Q: The target is a putative bacterial pterin-4-alpha-carbinolamine dehydratase, with this sequence: MSNLTVLSDTELKEALSQLSGWSIQSKKLHRKFEFKSFVKAFGFMTSLALVAESMGHHPEWSNVYNRVTIDLTTHDAGGITSKDVEFARKANDLAS

The starting design is a 63-residue minibinder: SLAEIKREFERALEETADEFDEVLDELGIERERGRAVLLDMQRQFREAVEQGNYEVTVRWPRN

The predicted pose of the binder on its target:
């Protein structure tokens, strides 16, 4: 069940301290990933698509060759929730 | 060139299969559902490749 509660400023700041490479951009969690090749970027995206399906939470993302840009928010809540933070953490794990 | 892009895409399909299966198993996703996710990703990227486009904005069903 997705969390519909928007994180407080304190909660968000604490989450960001644990999310290497992520920042706030246009009121969303934002990160660009750069891989050594398209092959690596594609593998990352297919694995992350499984995470999205598993969580029922789907990011806004785009790919340009070896780069993947991800923006996270919970539209029904009107802001960033713990679901966005969990997704960001899983993305970092898959990229490592 | 378009031919080079297509070759890299085919290599990506081959080289990601093992990792994809591992992640699918770890997440407990049913095989058929996981295959549907993969096919949709492949379709979106194949369409872009056929148009000579390196940029893909991935579209998701809302549910």
């Amino acid at each position: 069940m997705s969390n519909l509660t928007v994180l407080s400023d304190t909660e968000l700041k604490e989450a960001l301290s644990q999310l290497s490479g992520w920042s706030i951009q246009s009121k969303k969690l934002h990160r660009k990933f750069e891989f050594k090749s398209f092959v690596k970027a594609f593998g990352f995206m297919t694995s992350l698509a499984l995470v999205a399906e598993s969580m029922g939470h789907h990011p806004e993302w785009s790919n340009v060759y070896n780069r993947v840009t991800i923006d996270l928010t919970t539209h029904d809540a009107g802001g960033i929730t713990s679901k966005d933070v969990e997704f960001a953490r899983k993305a970092n794990d898959l990229a490592s | 060139s378009l031919a080079e892009i297509k070759r890299e895409f085919e290599r990506a399909l081959e080289e990601t299969a093992d990792e994809f299966d591992e992640v699918l198993d770890e997440l407990g996703i049913e095989r058929e559902r996981g295959r549907a996710v993969l096919l949709d990703m492949q379709r979106q990227f194949r369409e872009a490749v056929e148009q000579g486009n390196y940029e893909v904005t991935v579209r998701w069903p809302r549910n």

A: Every structure and outcome here reflects a computed view of the interface, not a laboratory measurement.

Q: F20, in the binder's first helix, rests against target T46 and L50. Does F20→M reduce binding to the target?

A: Yes, predicted binding falls. The variant has no reliable placement on the target, so its contacts cannot explain why. F20 stays.

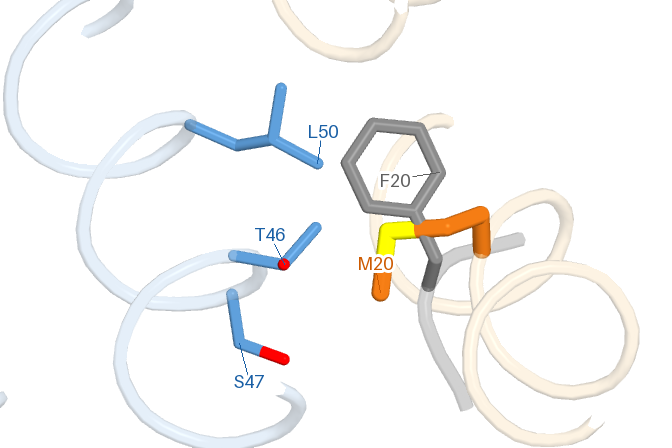
F20→M beside target T46, S47 and L50, with the old side chain gray, the new one orange and the target's residues blue. These views use one predicted model apiece and draw its polar contacts as dashes; the text follows the consensus of the predictions, so the two can differ.

Q: Binder I5, in the first helix, has no consistent target contact, while loop residue V58 lies against target W61 and shares a backbone hydrogen bond with it. Do I5→M and V58→I make the association less stable?

A: No, the modelled association becomes more stable, and both edits carry forward. M5 still has no regular partner, I58 keeps both interactions with W61, and binder M41 loses target A49. Isoleucine may fill the space better while still suiting an extended backbone, but neither edit is tested alone.

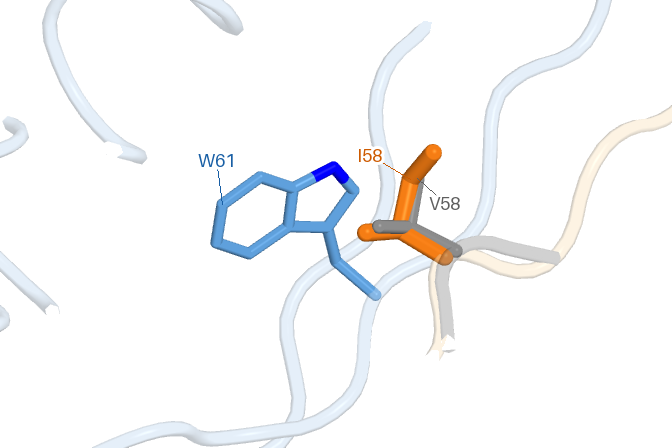
V58→I next to target W61.

Q: In the first helix, binder E15 touches target V39, and T16 touches target F42. Is complex formation favoured or disfavoured by E15→Y with T16→I?

A: Disfavoured, in the prediction, and no dependable pose emerges. The larger side chains may crowd the target helix, though either edit could be responsible. Both are dropped.

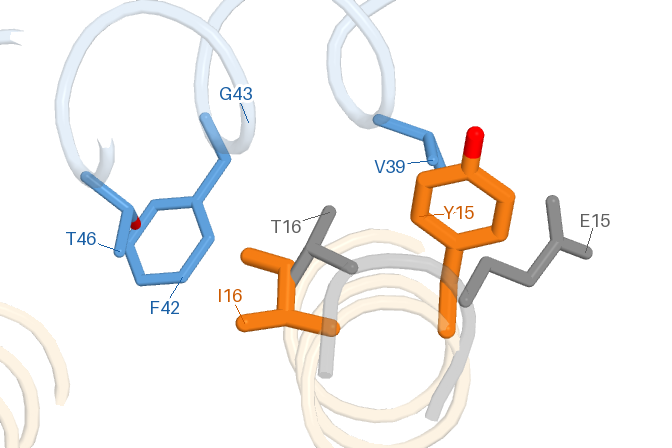
E15→Y and T16→I near target V39, F42, G43 and T46.

Q: Binder F20 covers target T46 and L50, and loop residue I29 meets target L50 and S54. Give me a call on F20→S with I29→E: keep, cut, or indifferent?

A: Indifferent; predicted binding is about flat, so the best design so far stands. S20 only grazes T46 and L50, and E29 finds no steady partner. Binder L38 gains L50, while V23 and L27 lose target S47 and V51 respectively. The contacts do not explain why so much lost packing is tolerated.

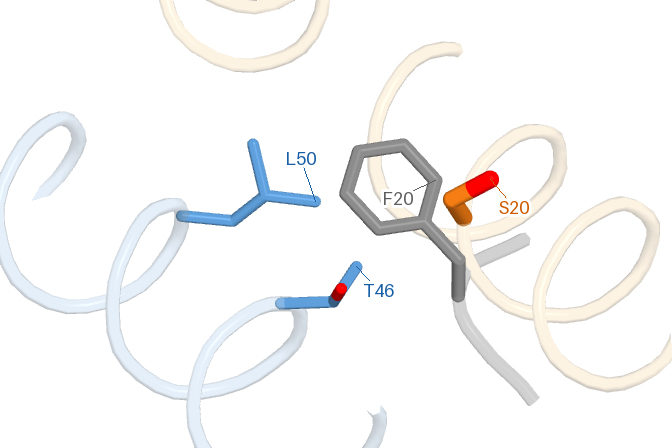
F20→S facing target T46 and L50.

Q: On the first helix, binder R11 touches target V39, and A12 nestles among target F38, V39 and F42. Evaluate R11→I with A12→L: better binder, worse binder, or equivalent?

A: A far worse predicted binder, with no trustworthy pose, so neither edit is kept. Alanine's methyl group probably occupies a space too tight for leucine, although losing the arginine may also matter.

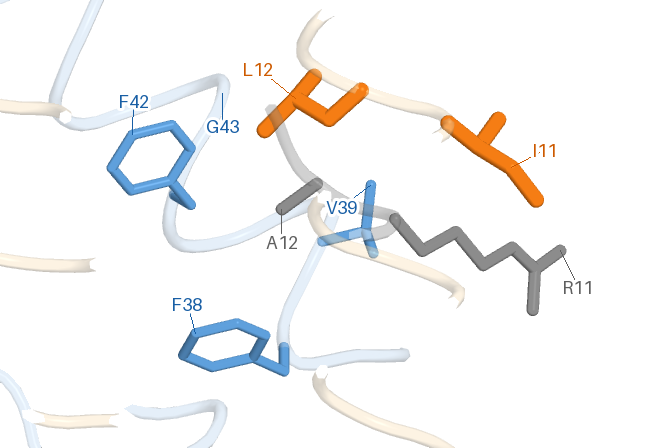
R11→I and A12→L beside target F38, V39, F42 and G43.

Q: Binder T16 lies against target F42, and I58 pairs with target W61. Does T16→D with I58→V reduce binding?

A: Yes, it is expected to, and the binder's placement becomes uncertain. Putting a carboxylate beside a hydrophobic ring may be costly, and the return to valine may give up some packing. T16 and I58 both remain.

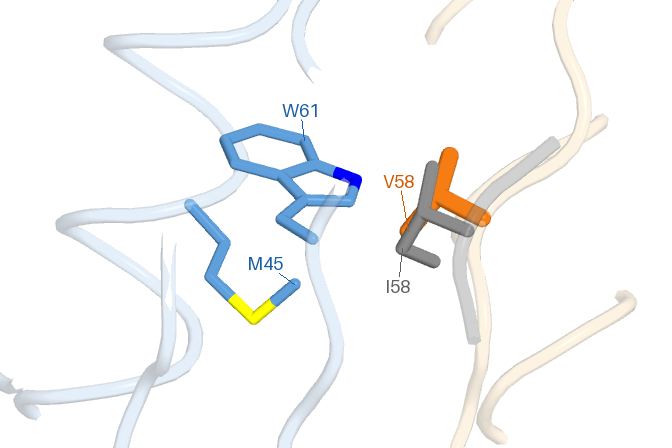
I58→V near target M45 and W61.

Q: Binder V23, in the first helix, contacts target S47 and L50, while V37, in the second, contacts target A49 and E53. Do V23→T and V37→M make the association less stable?

A: Yes, the computed association is less stable, with no settled pose, and both valines stay. Threonine brings a hydroxyl toward a leucine and methionine needs more room than valine, so either could plausibly disturb the fit.

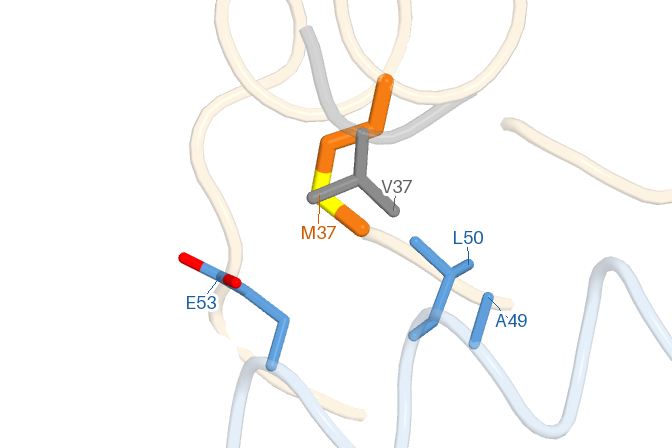
V37→M beside target A49, L50 and E53.

Q: Back at binder E15, which leans on target V39, is complex formation favoured or disfavoured by E15→L alone?

A: Disfavoured, as modelled, so E15 stays. L15 hardly reaches V39, binder R11 loses that residue, and binder F45 loses target N63. Together with the tyrosine variant, this suggests that a hydrophobic neighbour is not reason enough to make position 15 more hydrophobic.

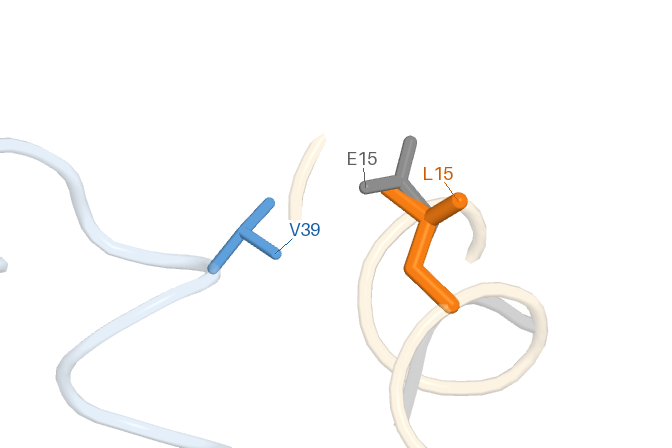
E15→L next to target V39.

Q: In the first helix, binder F9 meets target F38 and F42, and L13 also meets F42. What is the call on F9→V with L13→A: keep, cut, or indifferent?

A: Keep both; predicted binding improves. V9 and A13 retain those partners. On the binder's second helix, L38 gains target F42 and M41 regains target A49, while R11 on the first loses target V39. Smaller side chains may let both helices settle around the target's rings, but the credit belongs to the pair.

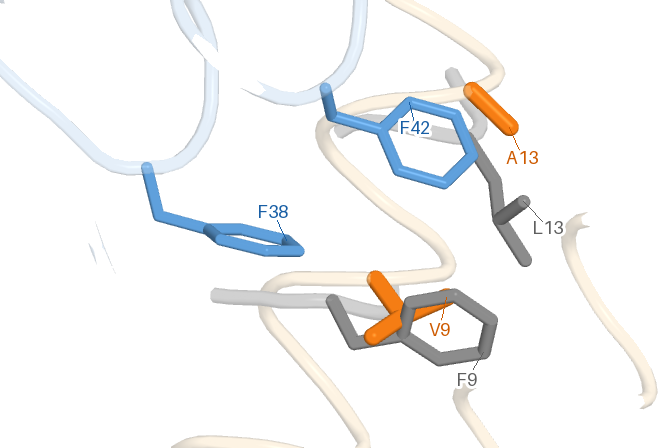
F9→V and L13→A against target F38 and F42.

Q: Binder F20 still sits on target T46 and L50, and loop residue Y54 just brushes target N63, V64 and Y65. Does F20→H with Y54→T give a better, worse or equivalent binder?

A: A worse one, by prediction, and both edits are set aside. H20 touches and hydrogen-bonds to T46 but misses L50, and T54 rests on Y65. Binder L38 trades target F42 for L50, and V23 loses target S47. The new hydrogen bond may not repay the lost packing, though the two edits cannot be separated.

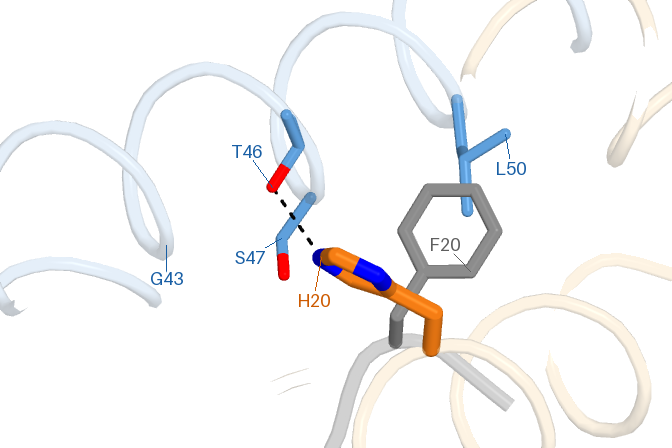
F20→H among target G43, T46, S47 and L50.

Q: Does F20→T alone, at that same contact with target T46 and L50, reduce binding?

A: Yes, computed binding weakens, and F20 stays. T20 makes no lasting contact, and binder A13, T16 and V23 lose target F42, G43 and S47 respectively. Binder L38 gains target L50, and M41 gains target F42. The phenyl ring may help seat the first helix, yet the tolerated serine variant, which also carries I29→E, suggests that the need for it depends on context.

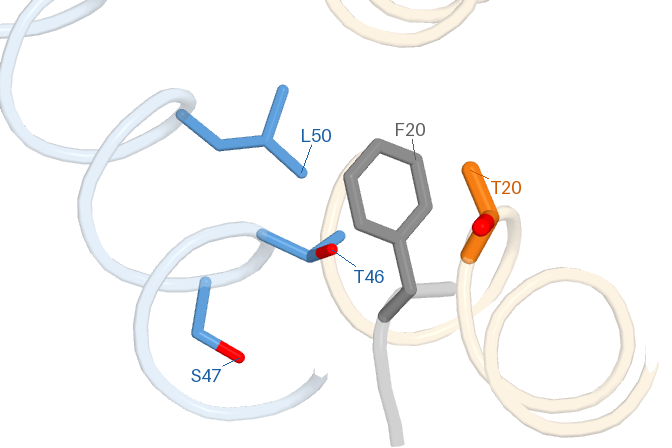
F20→T near target T46, S47 and L50.

Q: Binder M41 reaches from the second helix to target M45, T46, A49 and W61. Does M41→I make the association less stable?

A: No, predicted stability is about the same, and the edit is not carried forward. I41 touches only T46, and binder A13 loses target F42. Methionine's long reach apparently matters less than its contacts suggest.

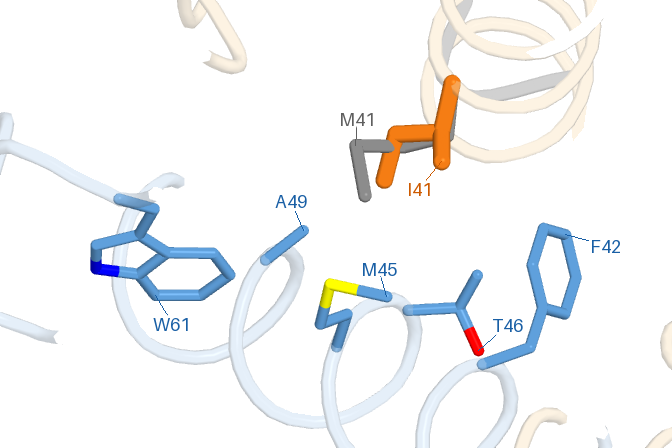
M41→I amid target F42, M45, T46, A49 and W61.

Q: In the first helix, binder E8 lies on target F38, and A12 sits among target F38, V39 and F42. Is complex formation favoured or disfavoured by E8→D with A12→K?

A: Strongly disfavoured in the prediction, with no reliable pose, so both are dropped. As with leucine, size at position 12 is the likely trouble, and lysine adds a charge in hydrophobic surroundings. Aspartate, which suits helices less than glutamate does, could contribute.

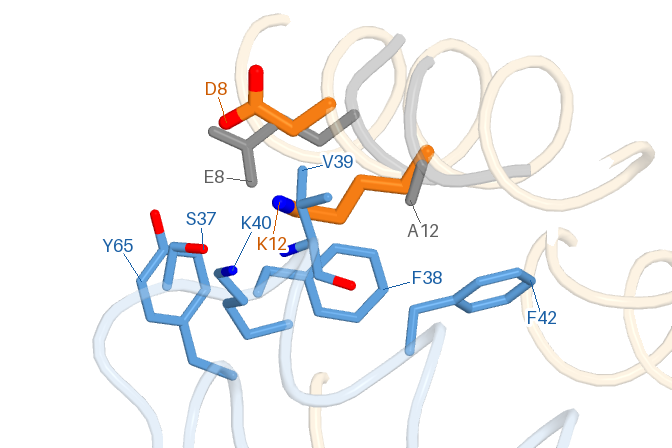
E8→D and A12→K laid onto the earlier design's pose, near target F38, V39, F42 and Y65.

Q: Binder A12 has those same neighbours, and loop residue V56 shares a backbone hydrogen bond with target N63. Keep, cut, or indifferent on A12→Y with V56→N?

A: Cut; expected binding is far worse, and the variant cannot be placed with confidence. Leucine, lysine and tyrosine differ chemically but all outsize alanine, which points to crowding. Each comes with another edit, however, and here asparagine may also unsettle the backbone pairing.

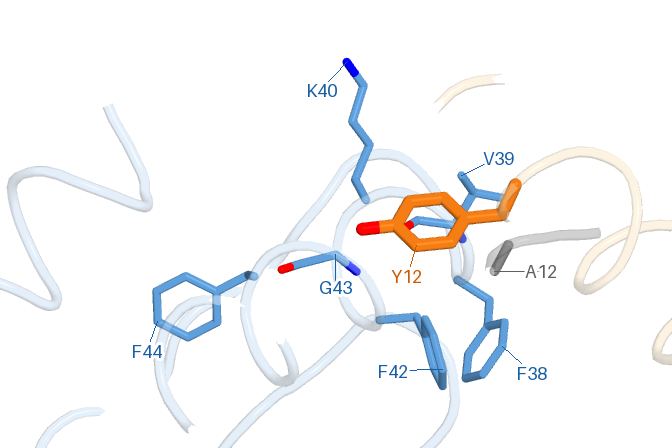
A12→Y laid onto the earlier design's pose, near target F38, V39, F42 and G43.

Q: Binder loop residue W60 spreads over target A49, H58, P59 and W61. Evaluate W60→P: better binder, worse binder, or equivalent?

A: A better predicted binder, and it becomes the best design so far. P60 touches only H58, which binder P61 now meets too. Binder R33 gains a hydrogen bond to the backbone of target E53, I58 gains target M45, and L38 loses target F42. Proline restricts the backbone and may hold the tail in a useful shape, outweighing the lost tryptophan contacts.

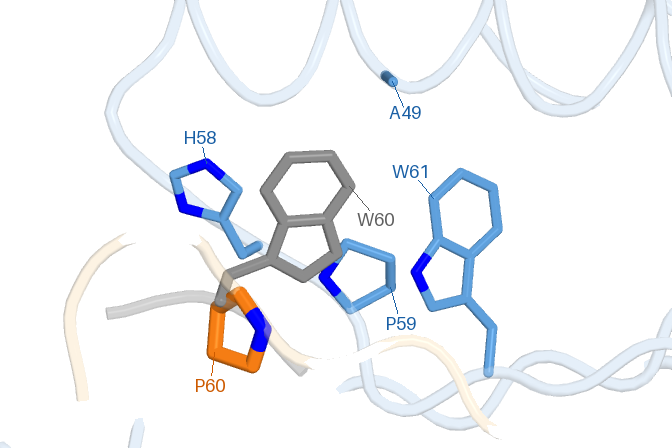
W60→P beside target A49, H58, P59 and W61.

Q: Binder Y54, in the loop, only skims target N63, V64 and Y65. Does Y54→E reduce binding?

A: No, it increases predicted binding and is kept. E54 lies against Y65 and hydrogen-bonds to it. Binder L24 gains target L50, while E15 loses target V39 and I58 loses target M45. Glutamate is a good hydrogen bond acceptor and probably turns a loose contact into a specific one; the earlier threonine touches Y65 without such a bond.

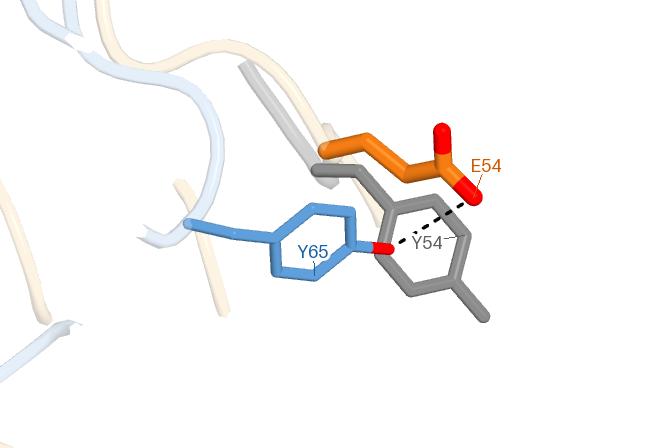
Y54→E next to target Y65.

Q: Which design comes out best overall?

A: The one carrying I5→M, F9→V, L13→A, Y54→E, V58→I and W60→P. It is predicted to bind far better than the start, with a confidently modelled interface. Its sequence is: SLAEMKREVERAAEETADEFDEVLDELGIERERGRAVLLDMQRQFREAVEQGNEEVTIRPPRN

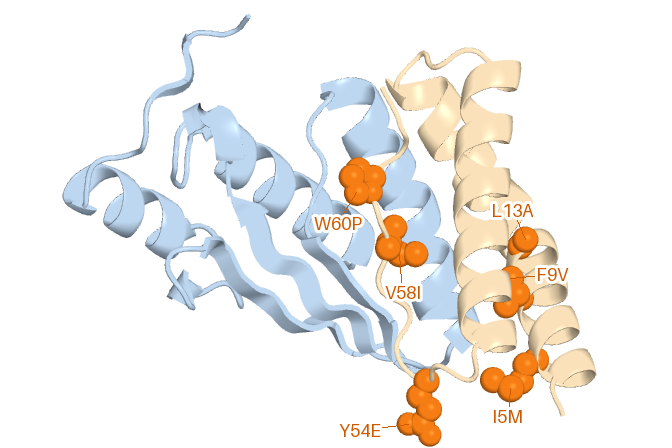
The whole final complex, with the target pale blue, the binder pale orange and the side chains that differ from the start as orange spheres.

Q: What does this target want from a binder?

A: The predictions favour compact side chains facing target F38, V39 and F42: alanine at binder position 12 above all, with V9 and A13 as a pair. Binder F45 covers this patch from the second helix, though no variant tests it. Around target T46 and L50, they favour a hydrophobic surface, supplied by binder F20, V23, L24, L27, I29, V37 and L38, with methionine or isoleucine at 41. Binder R33 borders it with a salt bridge to target E53.

Along the binder's tail, the favoured design pairs the backbones of V56 and I58 with target N63 and W61, offers glutamate at 54 to target Y65, and sets proline at 60 beside target H58. The predictions argue against leucine at 15 and methionine or threonine at 20 and, from paired edits only, against bulk at 12 and changes at 16, 23 or 37.